# Fitting a minibinder to a thioesterase family protein

The starting design is a 65-residue minibinder that lays two helices and their connecting loop against its target, a thioesterase family protein from a Rhodospirillaceae bacterium.

Target sequence: MPDAAPLRLLTTPIKPEWLDYNDHLNVAYYVLIFDMAGVALFDHLGMGEAYSRETGGSWVVLESHITYDREVMPSDVVTVETRLIDHDAKRLHLYHEIWTADGDSPSSTCEQMTMFFDLKARRSAPFPEHVAAAIDGIAGDHAALPRPARLGRSIGIRR

Starting binder: MKKLTFEQAVALRQEASRLLAEEREKHGPDADTEEIVYYALRQQELLKAMRAILAGETEVEFPDD

Backbone model:
């Protein structure tokens, strides 16, 4: 497969407004960048804002585990790489990485559980067929990728 | 309804996330109880508010909860 690579659906410069008084990227903006990558992913899957407004089908984040491994500098442009780790009829297990152009390792990672949600019924539901088909395609493409070293890592002091 | 600063939206989102985690611990990974639904949606709306504030909206209204 010529596209056996993580999805790269979000590239954004780091804006000065995103820095704290010490010129460090505030933790909340890491969360926000990962959220924007999720918005881009679900738009890519065919359930963006217009779909949600018309049908009531949406998605929610149930759980996130984030690491902060390398500093992101004020002038950086970052790309989020997204891997589909696993899925079922209504959930995606996702792994995102924030990369700088010159980085040799990710600056930050986010392992995430998301769920399809029917806003009208106010309960989870299976993905609609066109979304499920897109997910299956990505799952096939990503099955050949090496598992990320940080996947499933628990918090702890290493001795 | 109240108008939020970015810092207020961040704090409210963090609380919604904490409450969501507590409810998921009680009910398991597949549950969609009213509380889980409420806190998951609240978190997502607060993230949307944070994005809107960063895009230059000076006032973003949010329900008082």
């Amino acid at each position: 497969m010529p596209d056996a690579a993580p999805l790269r659906l979000l590239t954004t410069p780091i804006k000065p407004e995103w820095l704290d008084y010490n010129d460090h990227l505030n933790v909340a903006y890491y969360v926000l960048i990962f959220d924007m990558a999720g918005v881009a992913l679900f738009d890519h899957l065919g359930m963006g804002e217009a779909y949600s407004r018309e049908t009531g089908g949406s998605w929610v984040v149930l759980e996130s585990h984030i690491t902060y491994d390398r500093e992101v500098m004020p002038s950086d442009v970052v790309t989020v790489e997204t891997r589909l780790i696993d899925h079922d009829a209504k959930r995606l297990h996702l792994y995102h990485e924030i990369w700088t152009a010159d980085g040799d390792s990710p600056s930050s990672t986010c392992e995430q559980m998301t769920m399809f949600f029917d806003l009208k019924a106010r309960r989870s539901a299976p993905f609609p067929e066109h979304v499920a088909a897109a997910i299956d395609g990505i799952a096939g493409d990503h099955a050949a990728l090496p598992r990320p070293a940080r996947l499933g890592r628990s918090i702890g002091i290493r001795r | 309804m109240k108008k939020l600063t970015f810092e207020q939206a961040v704090a409210l989102r963090q609380e919604a996330s904490r409450l969501l985690a507590e409810e998921r611990e009680k009910h398991g990974p597949d549950a969609d109880t009213e509380e889980i639904v409420y806190y998951a949606l609240r978190q997502q709306e607060l993230l949307k508010a944070m994005r809107a504030i960063l895009a230059g909206e000076t006032e973003v209204e949010f329900p008082d909860d």

On the binder's first helix, Phe6 and Val10 meet the target around Ala28, while Leu20 and Arg24 rest on target Leu62. The loop makes polar contacts, and the second helix runs from target Phe117 past Val60 and Asp35 to Trp18.

All structures, and all gains, losses and neutral effects, are computational estimates rather than measurements. Each mutant is built on the template, the best binder so far, and only improvements carry forward.

## 1. Position 54

Problem: Is the mutant with aspartate in place of Leu54 a stronger binder?

Solution: Yes, it is predicted to be far stronger. On the second helix, leucine touches target Trp18, Tyr29 and Leu32. Aspartate gives up Tyr29 but adds a salt bridge to target Lys15 and a hydrogen bond to Trp18, which seem to outweigh the like charge of nearby target Glu17. This becomes the template.

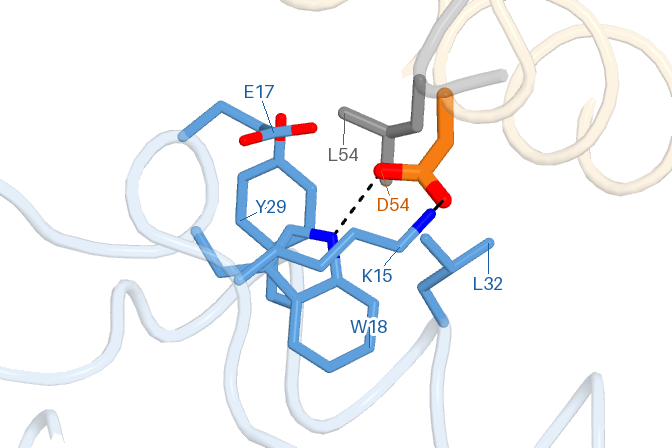
Aspartate (orange) in place of Leu54 (gray), with target residues including Lys15, Glu17 and Trp18 in blue. The close-ups each come from a single predicted structure, whose polar contacts are dashed; the text goes by what most predictions agree on, which may be fewer bonds.

## 2. Position 20

Problem: True or false: with methionine in place of Leu20, the mutant binds less tightly than the template.

Solution: True, modelled binding is much weaker. This first-helix position still touches target Leu62, but binder Arg13 loses target Val31. Flexible methionine may seat the helix less well than branched leucine.

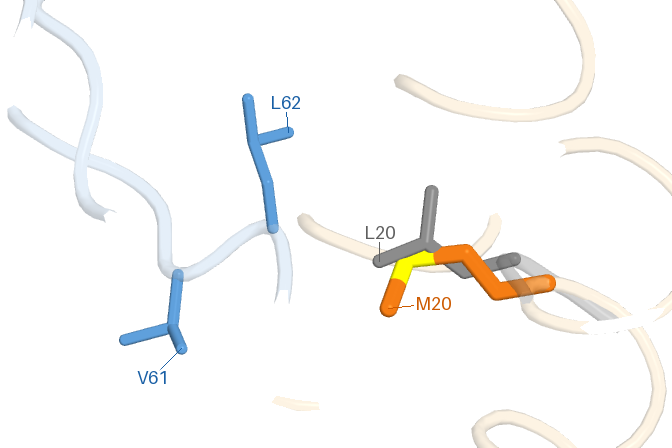
Methionine in place of Leu20, beside target Val61 and Leu62.

## 3. Positions 20 and 54

Problem: Do phenylalanine in place of Leu20 and glutamate in place of Asp54 strengthen the binder's hold?

Solution: No, predicted binding gets far weaker. Glutamate keeps aspartate's partners and phenylalanine adds target Met115, but the binder shifts and its Arg24 loses polar bonds to target Leu62 and Glu63. Either larger side chain could be responsible.

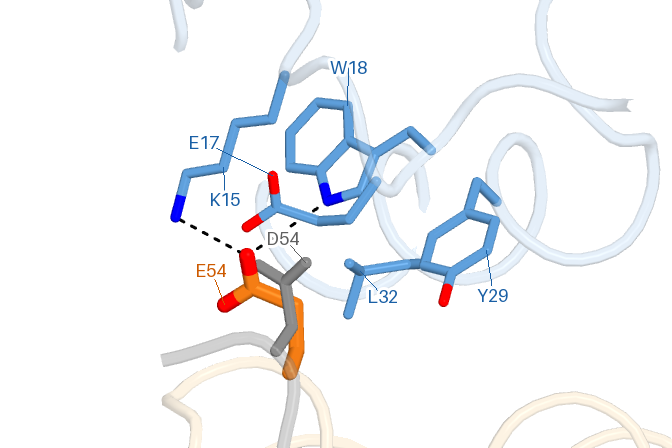
Glutamate in place of Asp54, beside target Lys15, Glu17 and Trp18.

## 4. Position 20

Problem: Does tryptophan in place of Leu20 make a better or a worse binder?

Solution: A much worse one, by prediction. Tryptophan touches target Leu62, but binder Arg24 loses both its packing and its hydrogen bond there, suggesting that the large ring crowds it out.

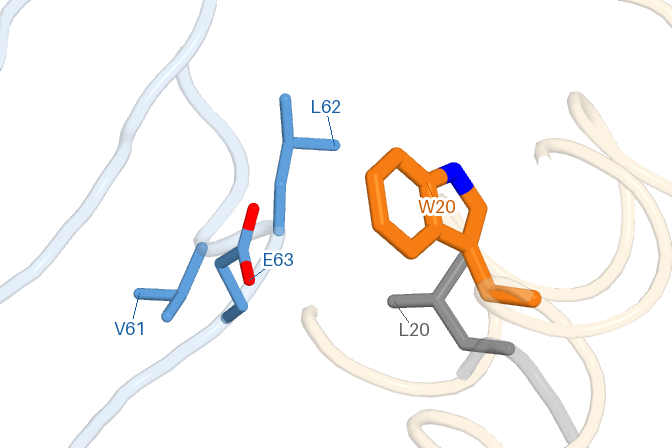
Tryptophan in place of Leu20, beside target Val61, Leu62 and Glu63.

## 5. Position 50

Problem: Is the mutant with tyrosine in place of Met50 going to bind worse?

Solution: Yes, computed binding is far worse. Methionine, on the second helix, only grazes target Ala28 and Leu32. Tyrosine settles against Ala28, while binder Arg13 and Arg51 lose packing on target Val31 and Asp35, respectively. The rigid ring may disturb the surrounding fit.

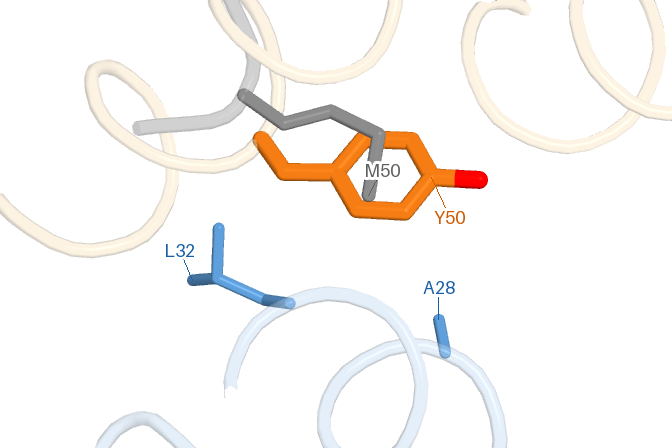
Tyrosine in place of Met50, beside target Ala28 and Leu32.

## 6. Position 47

Problem: Is asparagine in place of Leu47 likely to harm binding?

Solution: Yes, it is predicted to be harmful. This second-helix leucine lies against target Asp35, which asparagine hardly reaches, and two hydrogen bonds to the target's backbone disappear elsewhere. Despite its charged neighbor, the position appears to need nonpolar bulk.

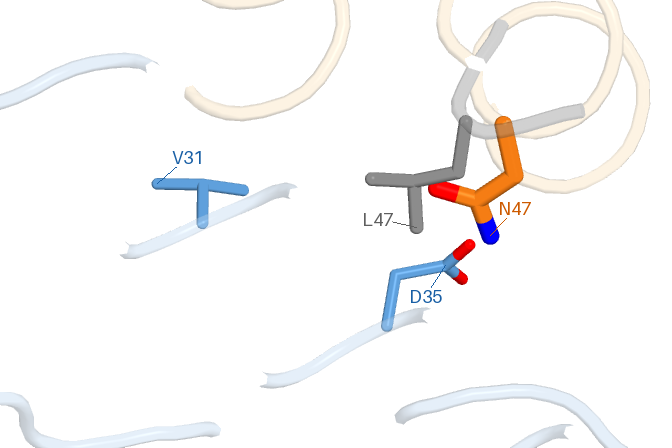
Asparagine in place of Leu47, beside target Val31 and Asp35.

## 7. Positions 44 and 47

Problem: Is the mutant with asparagine in place of both Gln44 and Leu47 a stronger binder?

Solution: No, it is modelled as weaker. Binder Asn47 does reach target Asp35 here, but the shortened residue 44 loses its hydrogen bond to the backbone of target Val61 and only skims Val60. Since Asn47 is unfavorable alone, Asn44's share is unclear.

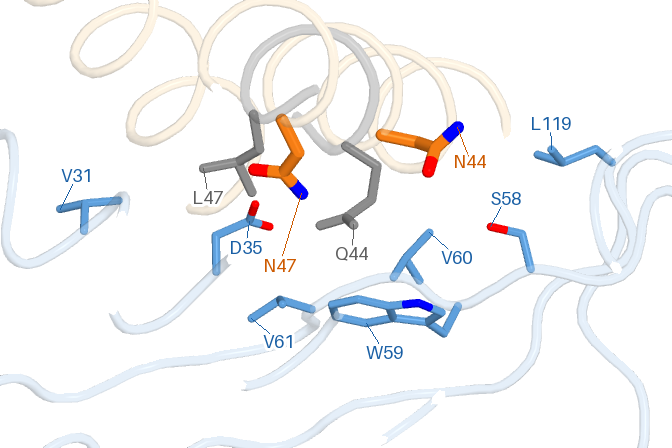
Asparagines in place of Gln44 and Leu47, beside target Asp35, Val60 and Val61.

## 8. Position 43

Problem: True or false: asparagine in place of Gln43 loosens binding.

Solution: False; predicted binding is roughly equal. One carbon shorter, this second-helix side chain loses its hydrogen bond to the backbone of target Val61, so that bond seems dispensable.

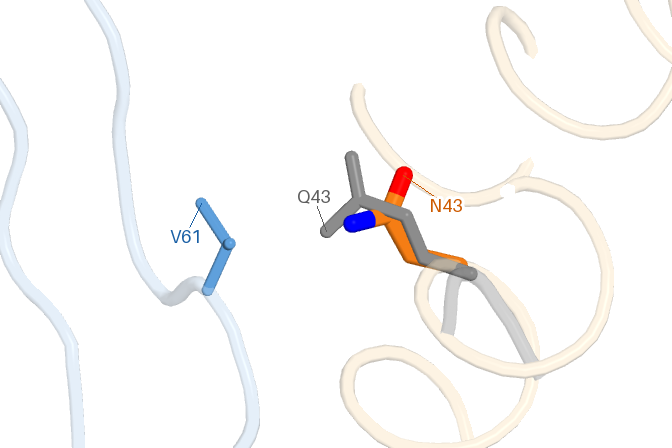
Asparagine in place of Gln43, beside target Val61.

## 9. Position 37

Problem: Does methionine in place of Val37 strengthen the binder's hold?

Solution: Yes, it strengthens computed binding. Early in the second helix, valine touches target Phe117. The longer methionine also reaches target Met115, probably covering this hydrophobic patch better, and binder Asp32 gains a salt bridge to target Lys90. The template now carries Met37 and Asp54.

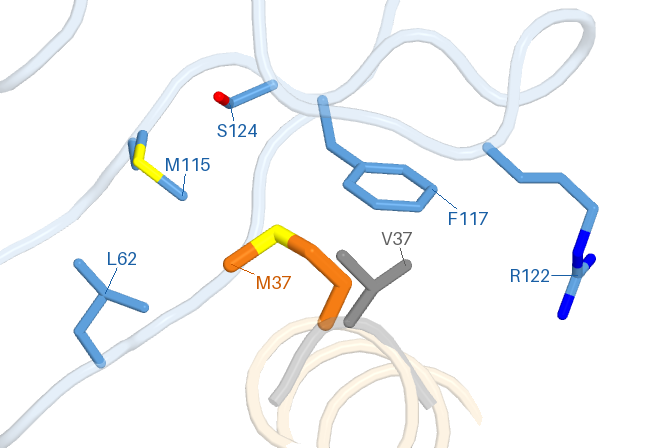
Methionine in place of Val37, beside target Met115 and Phe117.

## 10. Position 44

Problem: Does lysine in place of Gln44 make a better or a worse binder?

Solution: Neither; the prediction is comparable. Lysine trades target Val60 for Trp59 and hydrogen-bonds to its backbone, while binder Met37 loses target Met115. Gains and losses may cancel.

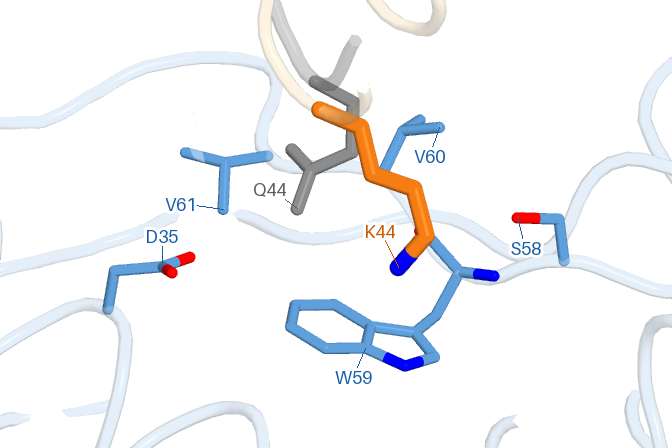
Lysine in place of Gln44, beside target Trp59 and Val60.

## 11. Positions 40 and 54

Problem: With leucine in place of Ala40 and asparagine in place of Asp54, will the mutant bind worse?

Solution: Yes, it is expected to bind far worse. Neutral asparagine keeps the hydrogen bond to target Trp18 but loses the salt bridge to Lys15. On the second helix, residue 40 switches from target Val60 to Leu62, where binder Leu20 and Arg24 lose their packing. Lost charge, crowding or both could explain this.

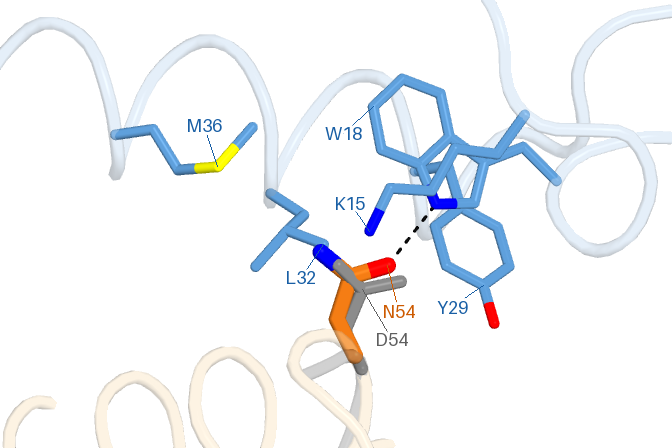
Asparagine in place of Asp54, beside target Lys15 and Trp18.

## 12. Position 38

Problem: Is histidine in place of Tyr38 likely to harm binding?

Solution: No, it is predicted to be neutral. Neither ring makes lasting contact with the target from this second-helix position, which probably explains the tolerance.

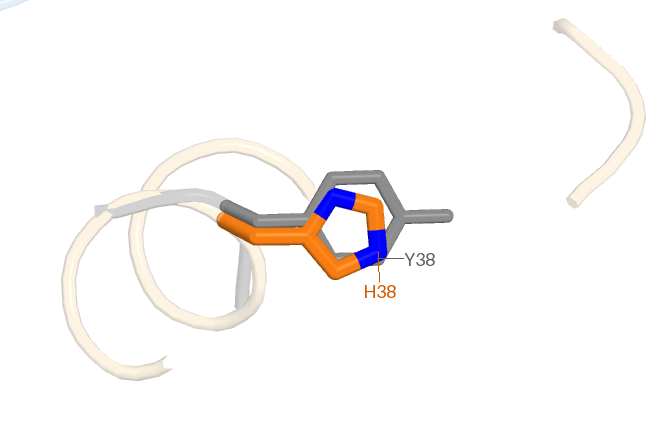
Histidine in place of Tyr38, with no target residue close enough to draw.

## 13. Position 53

Problem: Is the mutant with leucine in place of Ile53 a stronger binder?

Solution: No, modelled binding is about the same. Although next to binder Asp54, neither of these similar hydrophobic residues steadily engages the target.

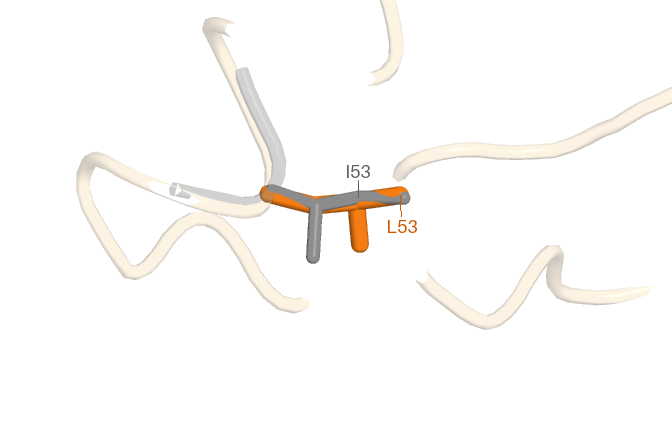
Leucine in place of Ile53, with no target residue near enough to show.

## 14. Position 47

Problem: True or false: methionine in place of Leu47 loosens binding.

Solution: False; computed binding is roughly equal. Methionine keeps target Asp35 and adds Val31 and Leu32, while binder Arg13 loses Val31. It seems to supply adequate nonpolar bulk without a net gain.

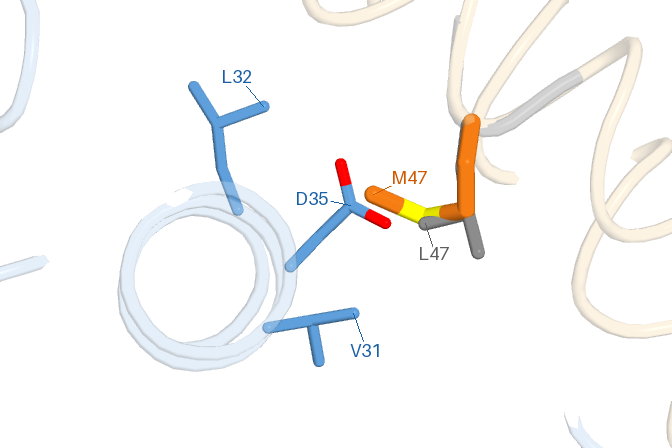
Methionine in place of Leu47, beside target Val31, Leu32 and Asp35.

## 15. Positions 40 and 47

Problem: Do glycine in place of Ala40 and tyrosine in place of Leu47 strengthen the binder's hold?

Solution: No, predicted binding stays roughly where it is. Glycine, lacking alanine's methyl group, scarcely meets target Val60, while tyrosine covers target Val31 as well as Asp35. The mutations may both be neutral or may offset each other.

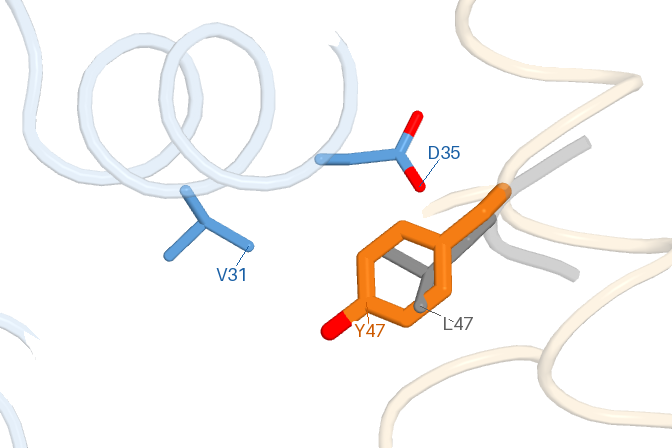
Tyrosine in place of Leu47, beside target Val31 and Asp35.

## 16. Position 41

Problem: Does methionine in place of Leu41 make a better or a worse binder?

Solution: Neither; it is modelled as comparable. From the second helix, both side chains make hydrophobic contact with target Phe117 and Leu119.

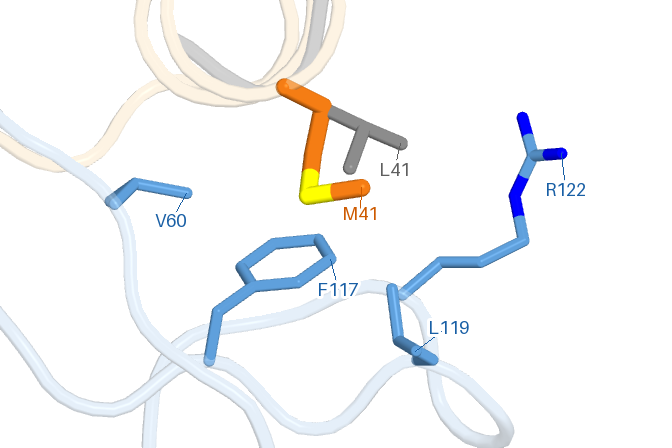
Methionine in place of Leu41, beside target Phe117 and Leu119.

## 17. Positions 41 and 49

Problem: With alanine in place of Leu41 and glycine in place of Ala49, will the mutant bind worse?

Solution: No, it is predicted to bind better. Alanine keeps target Phe117 but releases Leu119, and residue 49, on the same helix, has no lasting target contact either way. Binder Phe6 and Met50 gain target Leu32, and binder Met37 gains target Ser124. The helices may settle more snugly, though neither mutation can be credited alone. Both join the template.

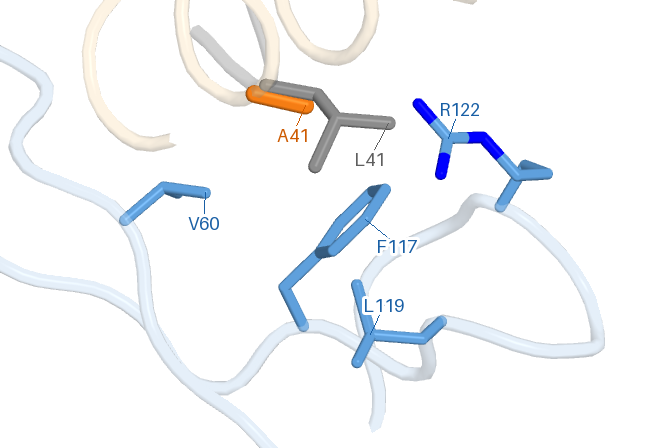
Alanine in place of Leu41, beside target Phe117 and Leu119.

## 18. Position 47

Problem: Is alanine in place of Leu47 likely to harm binding?

Solution: Yes, the predicted harm is large. Alanine only brushes target Asp35, the binder shifts, and its Arg24 loses polar bonds to target Leu62 and Glu63. Bulk here may brace the whole interface.

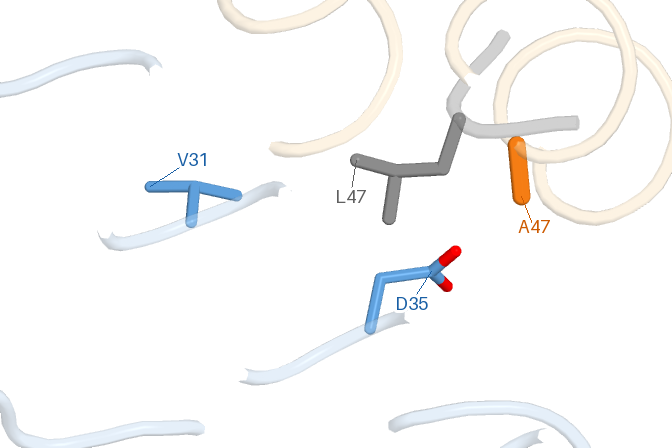
Alanine in place of Leu47, beside target Val31 and Asp35.

## What this target wants

The best design is mutant 17, which carries Met37, Ala41, Gly49 and Asp54. It is predicted to bind far better than the start, with a confidently modelled interface.

Final binder: MKKLTFEQAVALRQEASRLLAEEREKHGPDADTEEIMYYAARQQELLKGMRAIDAGETEVEFPDD

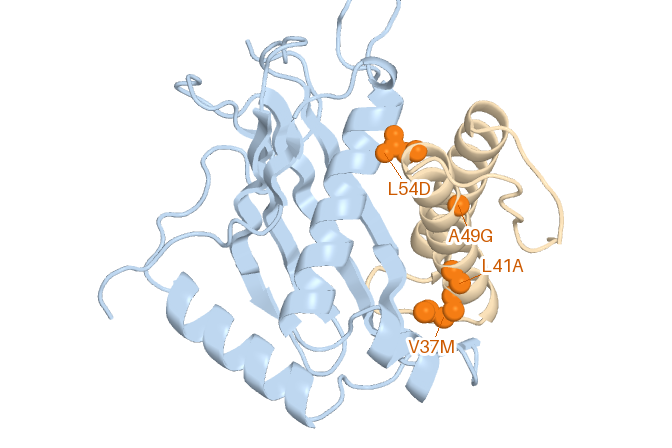
The final complex, with the target pale blue, the binder pale orange and the changed side chains as orange spheres.

The predictions favor aspartate at binder position 54, facing target Lys15 and Trp18, and methionine at 37, spanning target Met115 and Phe117. They favor leucine at 20 against target Leu62, and a sizeable, largely nonpolar residue at 47. Small residues at 41 and 49 help as a pair. Binder Arg24 and Arg51, never mutated, supply salt bridges to target Glu63 and Asp35, while positions 38, 43, 44 and 53 tolerate the single mutations tried.

The predictions disfavor methionine or tryptophan at 20, tyrosine at 50, and alanine or asparagine at 47. They also argue against enlarging 20 and 54 together, or enlarging 40 while removing the charge at 54.